# Designing a nanobody against YoeB

The target is the putative mRNA interferase YoeB from Bacteroidota.

Target sequence: MDIIYYDEALADIEFWKKSGNKTIQKKIQQLIIAILKDPYEGIGKPEPLKHDLSSLWSRRINREHRIIYQILNDALHIHSLRGHYK

Starting nanobody, numbered sequentially along the chain: QVQLVESGGGSVQAGGSLRLSCAASGYTFIGYNIGWFRQAPGKEREGVAALWVILRIPYYADSVKGRFTVSLDNAKNTVYLQMNSLKPEDTALYYCAAAGVDNEDLLEVENMAYWGQGTQVTVSA

Backbone model:
């Protein structure tokens, strides 16, 4: 399954790179691997977003940050990797 | 089983450039991050560059920052090390290596689970 990072997610990756926080970078990679194994169950408390007609989901990185993602056309689309959804 | 094969080594004059390739095969490549290491004669193997593969976040040893660039080609399942402004002290046998994603320090030899056989880089004055 291919991984597609949207513009906001690319900016979040740059933020985490500049932060030097390897613990969060490791956690994000672990979560993405878990999503690839099973998009809807696993670590990070996967939850569908209640305002989403297109099946957006979240998983928690920590108390402050989450991954927003969806499976579309057999690819993992990453919308954001920092903060919480609007 | 992950198999790593390096290529692209050779001899260049100081100031020159080389691009090393690390081709990976195996079903677990996505679950690994890639490090580049080198070992000069009589010295310990040392980490020079690494890539968090999923996030595509590079890390570099201070001795190579600004001169070396790591990148990924997903279609070819290959990680590259672009080496610019080469110096005689960069002469070494260069290895790629893979670590599981639970490892935070990708420049540490002891964290690597799989190793390539190495490719020689020689930089003459």
């Amino acid at each position: 399954m291919d991984i597609i990072y949207y513009d906001e997610a690319l900016a979040d990756i740059e933020f985490w790179k500049k932060s030097g926080n390897k613990t969060i970078q490791k956690k994000i990679q672990q979560l993405i691997i878990a999503i690839l194994k099973d998009p809807y169950e696993g670590i990070g408390k996967p939850e569908p977003l209640k305002h989403d007609l297109s099946s957006l989901w979240s998983r928690r990185i920590n108390r402050e940050h989450r991954i927003i993602y969806q499976i579309l056309n057999d690819a993992l689309h990453i919308h954001s990797l920092r903060g919480h959804y609007k | 089983q992950v198999q790593l094969v390096e290529s692209g080594g050779g001899s260049v004059q100081a100031g020159g450039s080389l691009r090393l390739s690390c081709a990976a095969s195996g079903y677990t490549f996505i679950g690994y991050n890639i490090g580049w290491f080198r070992q000069a004669p009589g010295k310990e193997r040392e980490g020079v560059a690494a890539l968090w593969v999923i996030l595509r976040i590079p890390y570099y040893a201070d001795s190579v920052k600004g001169r070396f660039t790591v990148s990924l080609d997903n279609a070819k399942n290959t990680v590259y090390l672009q080496m610019n402004s080469l110096k005689p002290e960069d002469t070494a046998l260069y290895y790629c290596a893979a670590a599981g994603v639970d490892n935070e320090d990708l420049l540490e030899v002891e964290n690597m689970a799989y190793w390539g056989q190495g490719t020689q880089v020689t930089v003459s004055a």

All structures and binding changes here come from computational prediction, and none is measured.

## Step 1: N33Y

Problem: Would the N33Y variant bind the target more weakly than the starting design, or more strongly?

Solution: Far more weakly, by prediction. Asn33, in the binder's CDR1, hydrogen-bonds to Gln29 on a target helix, whereas tyrosine finds no steady partner. The binder's Ile54 and Leu55 also lose contacts with Gln29, suggesting that the bulky ring unsettles a network around this glutamine. The starting design remains the incumbent.

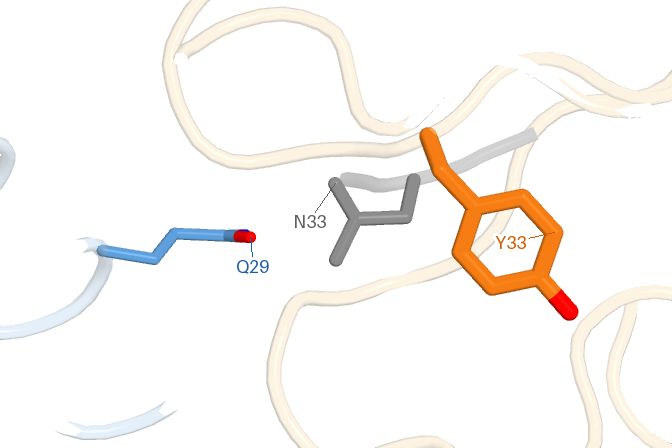
N33Y beside target Gln29, with the old side chain in gray, the new one in orange and the target in blue. Each close-up shows one of several predicted models, with close polar atoms joined by dashes; the text goes by what most predictions agree on, which may be fewer bonds.

## Step 2: I54M+D102Q

Problem: Does I54M+D102Q damage binding to the target?

Solution: It does; predicted binding suffers badly. In CDR2, Met54 keeps the backbone hydrogen bonds to target Tyr5 and Gln29 but loses touch with target Ile33. In CDR3, Gln102 trades aspartate's hydrogen bond to target Gln30 for a backbone hydrogen bond with target Lys26. Either loss could be responsible, and neither replacement is kept.

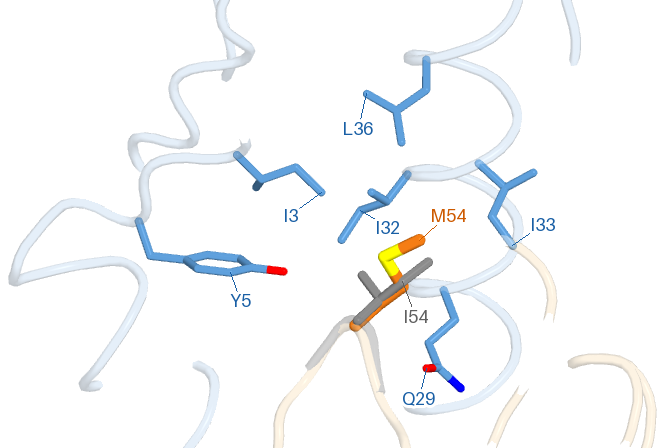
I54M among target residues including Tyr5, Gln29, Ile32 and Ile33.

## Step 3: E104T

Problem: Up, down, or flat: where does binding go after E104T?

Solution: Flat, in the model. Glu104 of CDR3 lies against target Lys22 and Lys26, forming a salt bridge with the latter and a hydrogen bond with target Thr23. Threonine retains only the packing on the two lysines, which apparently suffices in this design. The incumbent keeps Glu104.

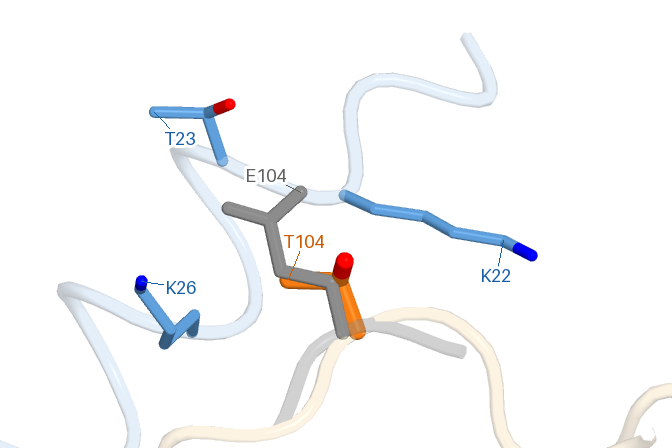
E104T with target Lys22, Thr23 and Lys26.

## Step 4: V53T+V101I

Problem: Would V53T+V101I make binding weaker than the incumbent's, or stronger?

Solution: Probably neither; the predictions are roughly equal. Residue 53 of CDR2 only grazes target Gln29, whether valine or threonine. In CDR3, the larger Ile101 keeps valine's contact with target Ile33 and also reaches target Gln29 and Gln30. The extra contact brings the pair no net benefit, so the incumbent stands.

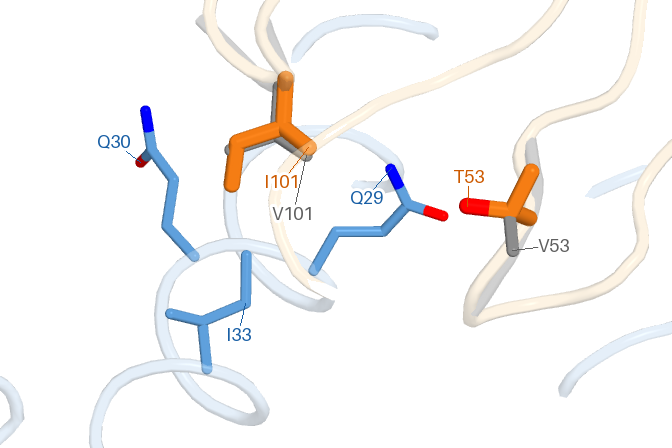
V101I and V53T near target Gln29, Gln30 and Ile33.

## Step 5: W52F

Problem: Does W52F harm binding?

Solution: It doesn't; predicted binding improves. Trp52 of CDR2 spans Lys22, Gln25, Lys26 and Gln29 on the target helix, while phenylalanine touches just the two glutamines in this model. Fewer contacts do not explain a gain, though the smaller ring may fit more comfortably against the helix. W52F is carried forward.

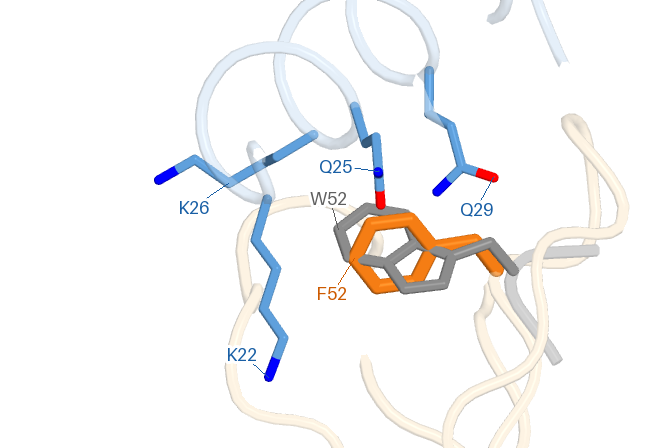
W52F facing target Lys22, Gln25, Lys26 and Gln29.

## Step 6: G31E

Problem: Is binding up, down, or flat after G31E?

Solution: Up, as computed. Gly31 in CDR1 has no side chain and hardly reaches target Ile33. Glutamate rests against that isoleucine and forms a salt bridge with target Lys37. The added packing and charge pairing plausibly outweigh a lost contact between binder Ile30 and target Leu36. The incumbent is now G31E+W52F.

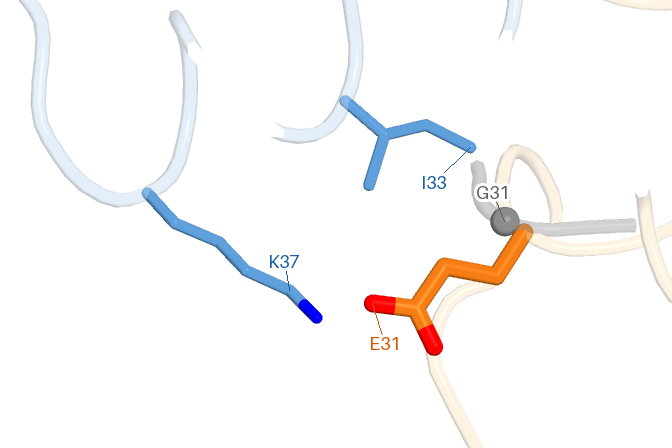
G31E with target Ile33 and Lys37.

## Step 7: I54E+Y59R

Problem: Would the I54E+Y59R variant bind more weakly than the incumbent, or more strongly?

Solution: Much more weakly, the prediction says, and both replacements are dropped. In the incumbent's CDR2, Ile54 nestles against target Gln29, Ile32 and Ile33, while Tyr59 touches target Lys22 and hydrogen-bonds to target Gln25. The variant cannot be placed reliably, so its contacts are unknown. A carboxylate among isoleucines and an arginine beside a lysine are both plausible liabilities.

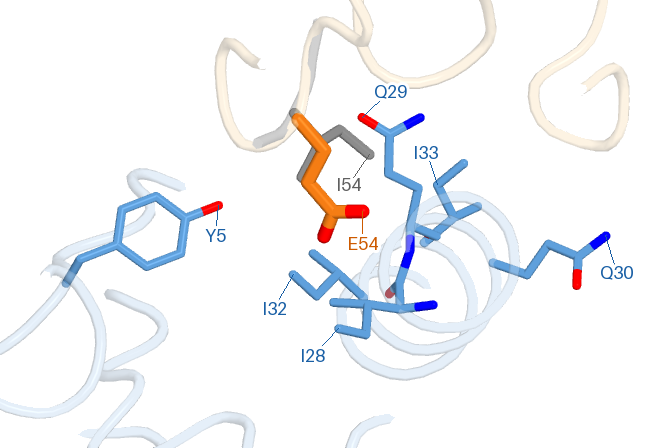
I54E laid onto the earlier design's pose, near target residues including Tyr5, Gln29, Ile32 and Ile33.

## Step 8: V53T

Problem: Does V53T on its own damage binding?

Solution: It doesn't; modelled binding is stable. Binder residue 53 now makes a backbone hydrogen bond to target Gln29, and threonine preserves it, as seems reasonable for a side chain shaped like valine. Binder Phe52 picks up a contact with target Lys26, without evident benefit. Val53 stays.

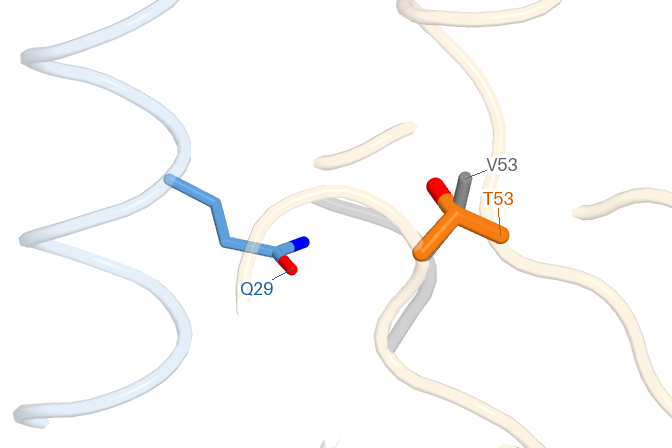
V53T next to target Gln29.

## Step 9: I54L+V101I

Problem: Up, down, or flat: what happens to binding with I54L+V101I?

Solution: Up, by prediction. Binder Leu54 preserves isoleucine's backbone hydrogen bonds and its packing with target Gln29, Ile32 and Ile33. Binder Ile101 touches target Gln30 as well as Ile33. Elsewhere, the binder's Ile30 gains contact with target Ile33, and its Phe52 with target Lys26.

The pair may improve the hydrophobic fit along the helix. V101I is also part of the neutral pair in step 4, which hints at a role for leucine, but neither replacement is tested alone. Both join the incumbent.

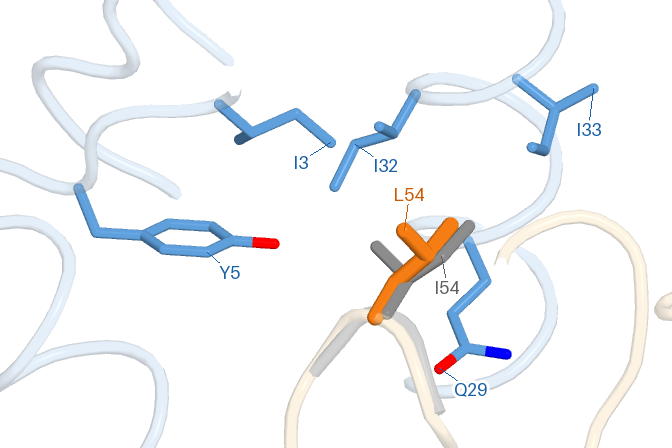
I54L with target Ile3, Tyr5, Gln29, Ile32 and Ile33.

## Step 10: V53T+Y59T

Problem: Would V53T+Y59T weaken the incumbent's binding, or strengthen it?

Solution: It is expected to weaken it greatly. Binder Tyr59 leans on target Lys22 and Gln25 and hydrogen-bonds to the latter, while binder Val53 bonds to target Gln29. Neither threonine holds a steady contact. The pose shifts, and despite some new contacts elsewhere, binder Asn33 loses its bond to Gln29. Since V53T alone is neutral in step 8, losing tyrosine's reach is the likelier cause. The incumbent is unchanged.

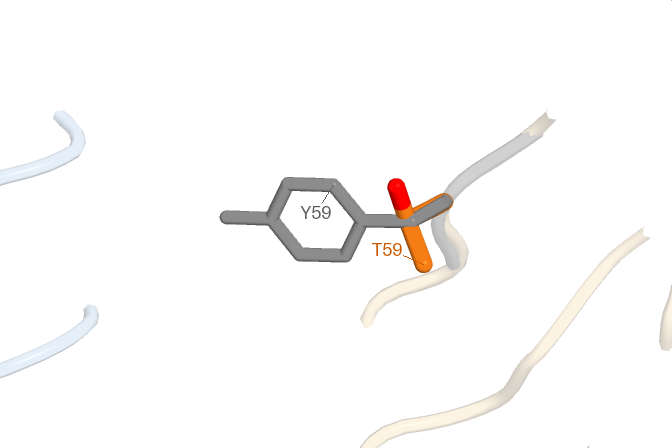
Y59T with the old binder laid onto the new pose, and no target residue close enough to be drawn.

## Step 11: L55P+P58V

Problem: Does L55P+P58V hurt binding?

Solution: It does; computed binding falls sharply. Leu55 of CDR2 fits against target Ile13, Gln25, Ile28 and Gln29, with a backbone hydrogen bond to Gln29. Proline touches target Tyr5, Ile13 and Ile28 but loses both glutamines, perhaps because it is shorter and has no backbone NH to donate. At binder position 58, valine exchanges packing on target Lys17 for a backbone hydrogen bond. The two effects cannot be separated, and the pair is discarded.

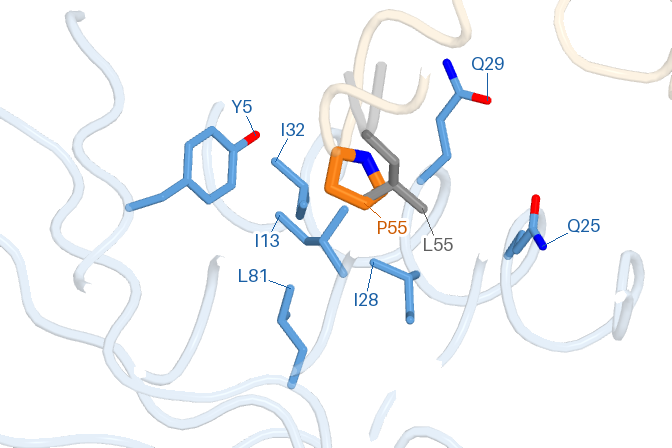
L55P among target residues including Tyr5, Ile13, Gln25, Ile28 and Gln29.

## Step 12: D102G

Problem: Does binding go up, go down, or stay flat after D102G?

Solution: Far down, in the prediction. Binder Asp102 hydrogen-bonds to target Gln30, whereas glycine merely brushes target Lys26 and Gln30. Binder Phe52 also slips off Lys26. The missing hydrogen bond, also lost in step 2, is a likely cause, and glycine may loosen CDR3 as well. Asp102 is retained.

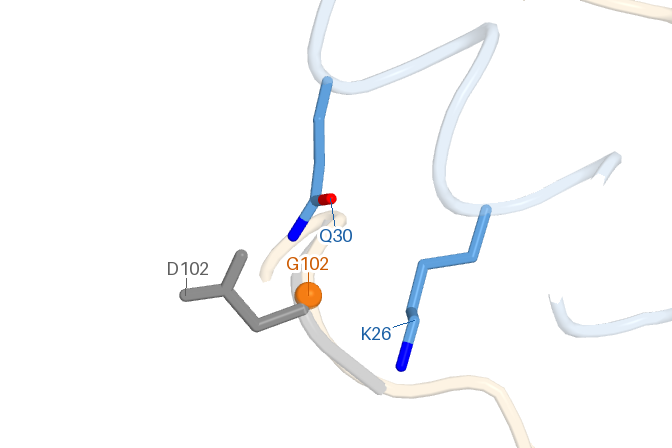
D102G beside target Lys26 and Gln30.

## Step 13: E104Q

Problem: Would the E104Q variant be a weaker binder than the incumbent, or a stronger one?

Solution: Far weaker, as modelled. Binder Gln104 still lies against target Lys26 but gives up the salt bridge, the hydrogen bond to target Thr23 and the packing on target Lys22. Lost charge is an incomplete explanation, because neutral threonine is tolerated in step 3. Threonine's retained contact with Lys22 may matter, or the replacements adopted since may make this position more sensitive. Glu104 stays.

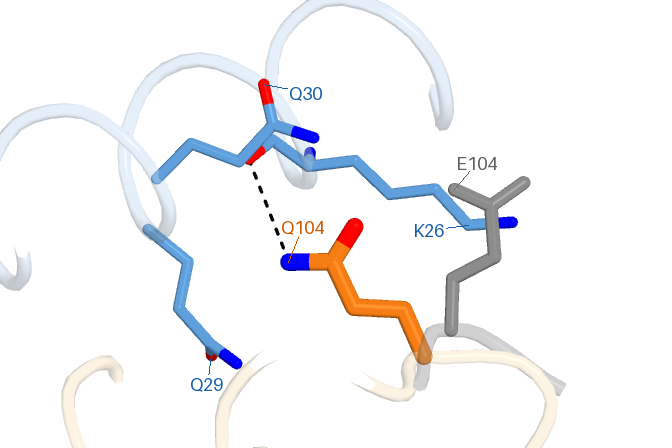
E104Q with the old binder laid onto the new pose, near target Lys26, Gln29 and Gln30.

## Step 14: P58E

Problem: Does P58E damage binding?

Solution: It does; predicted binding suffers. Pro58 of CDR2 rests on target Lys17. Glutamate could in principle pair with that lysine, yet it makes no lasting target contact, and binder Phe52 loses target Lys22. Proline's rigidity may help hold the loop in shape, and the incumbent keeps it.

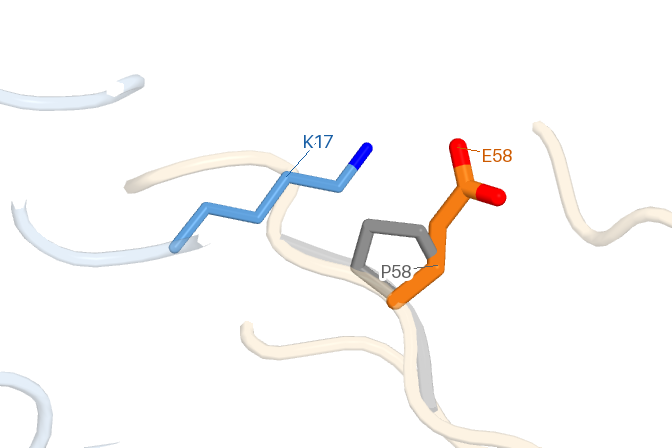
P58E near target Lys17.

## Step 15: I30W+D102S

Problem: Up, down, or flat: how does binding respond to I30W+D102S?

Solution: Down, by prediction. In CDR1, Trp30 keeps isoleucine's contact with target Ile33 and extends to target Leu36. In CDR3, Ser102 lacks aspartate's hydrogen bond to target Gln30, and Ile101 shifts from Gln30 to target Gln29. Step 12 makes serine the natural suspect, although tryptophan's own effect is unknown. Neither is adopted.

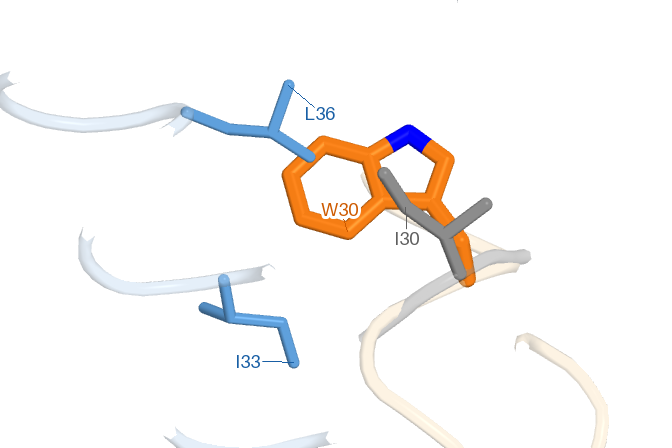
I30W with target Ile33 and Leu36.

## Step 16: F52W

Problem: Would the F52W variant bind more weakly than the incumbent, or more strongly?

Solution: More weakly, the model suggests. Binder Phe52 by now touches target Lys22, Gln25, Lys26 and Gln29. Tryptophan touches the same residues and adds a hydrogen bond to Gln25, so the contacts do not explain the decline. The result does agree with step 5, and Phe52 stays.

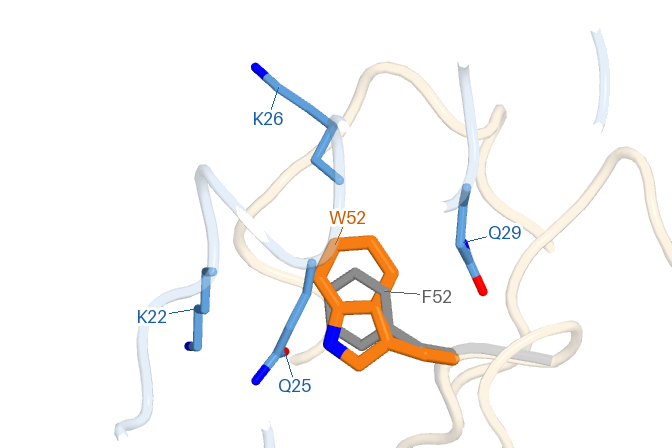
F52W against target Lys22, Gln25, Lys26 and Gln29.

## What this target wants from a binder

The best design is G31E+W52F+I54L+V101I. It is predicted to bind far better than the start, with a confidently modelled interface.

Final sequence: QVQLVESGGGSVQAGGSLRLSCAASGYTFIEYNIGWFRQAPGKEREGVAALFVLLRIPYYADSVKGRFTVSLDNAKNTVYLQMNSLKPEDTALYYCAAAGIDNEDLLEVENMAYWGQGTQVTVSA

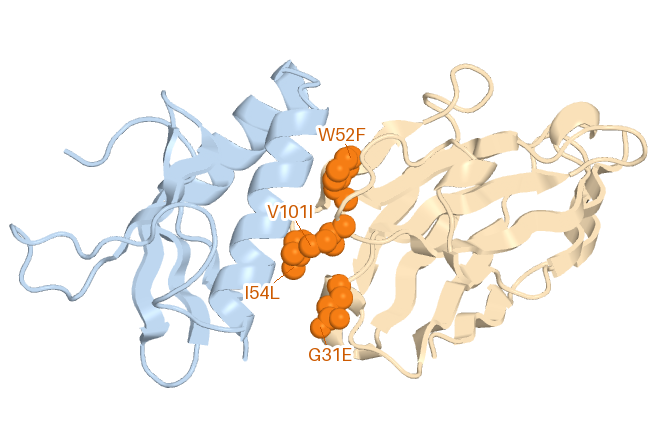
The whole final complex, with the target in pale blue, the binder in pale orange and the side chains that differ from the start as orange spheres.

The predictions favor a binder that follows the target's helical face from Lys22 to Ile33. Target Gln29 is the hub, hydrogen-bonded by binder Asn33 and the backbone of binder residues 53 to 55.

In CDR2, they favor phenylalanine over tryptophan at 52, and branched hydrophobic side chains at 54 and 55 to cover the target's isoleucines, with leucine at both in the best design. Binder Pro58 and Tyr59 appear worth preserving opposite target Lys17, Lys22 and Gln25.

In CDR3, the favored combination is hydrophobic Ile101 against target Ile33, Asp102 bonding to target Gln30, and Glu104 beside target Lys22 and Lys26. In CDR1, glutamate is preferred to glycine at 31, although its salt bridge to target Lys37 is not among the final model's contacts.

The predictions argue against the single replacements N33Y, P58E, D102G and E104Q. With less certainty, because they are tested only in pairs, they also disfavor methionine or glutamate at binder position 54, proline at 55, and arginine or threonine at 59. Extra contacts alone do not reliably improve predicted binding, while every variant that gives up a hydrogen bond to target Gln29 or Gln30 fares worse.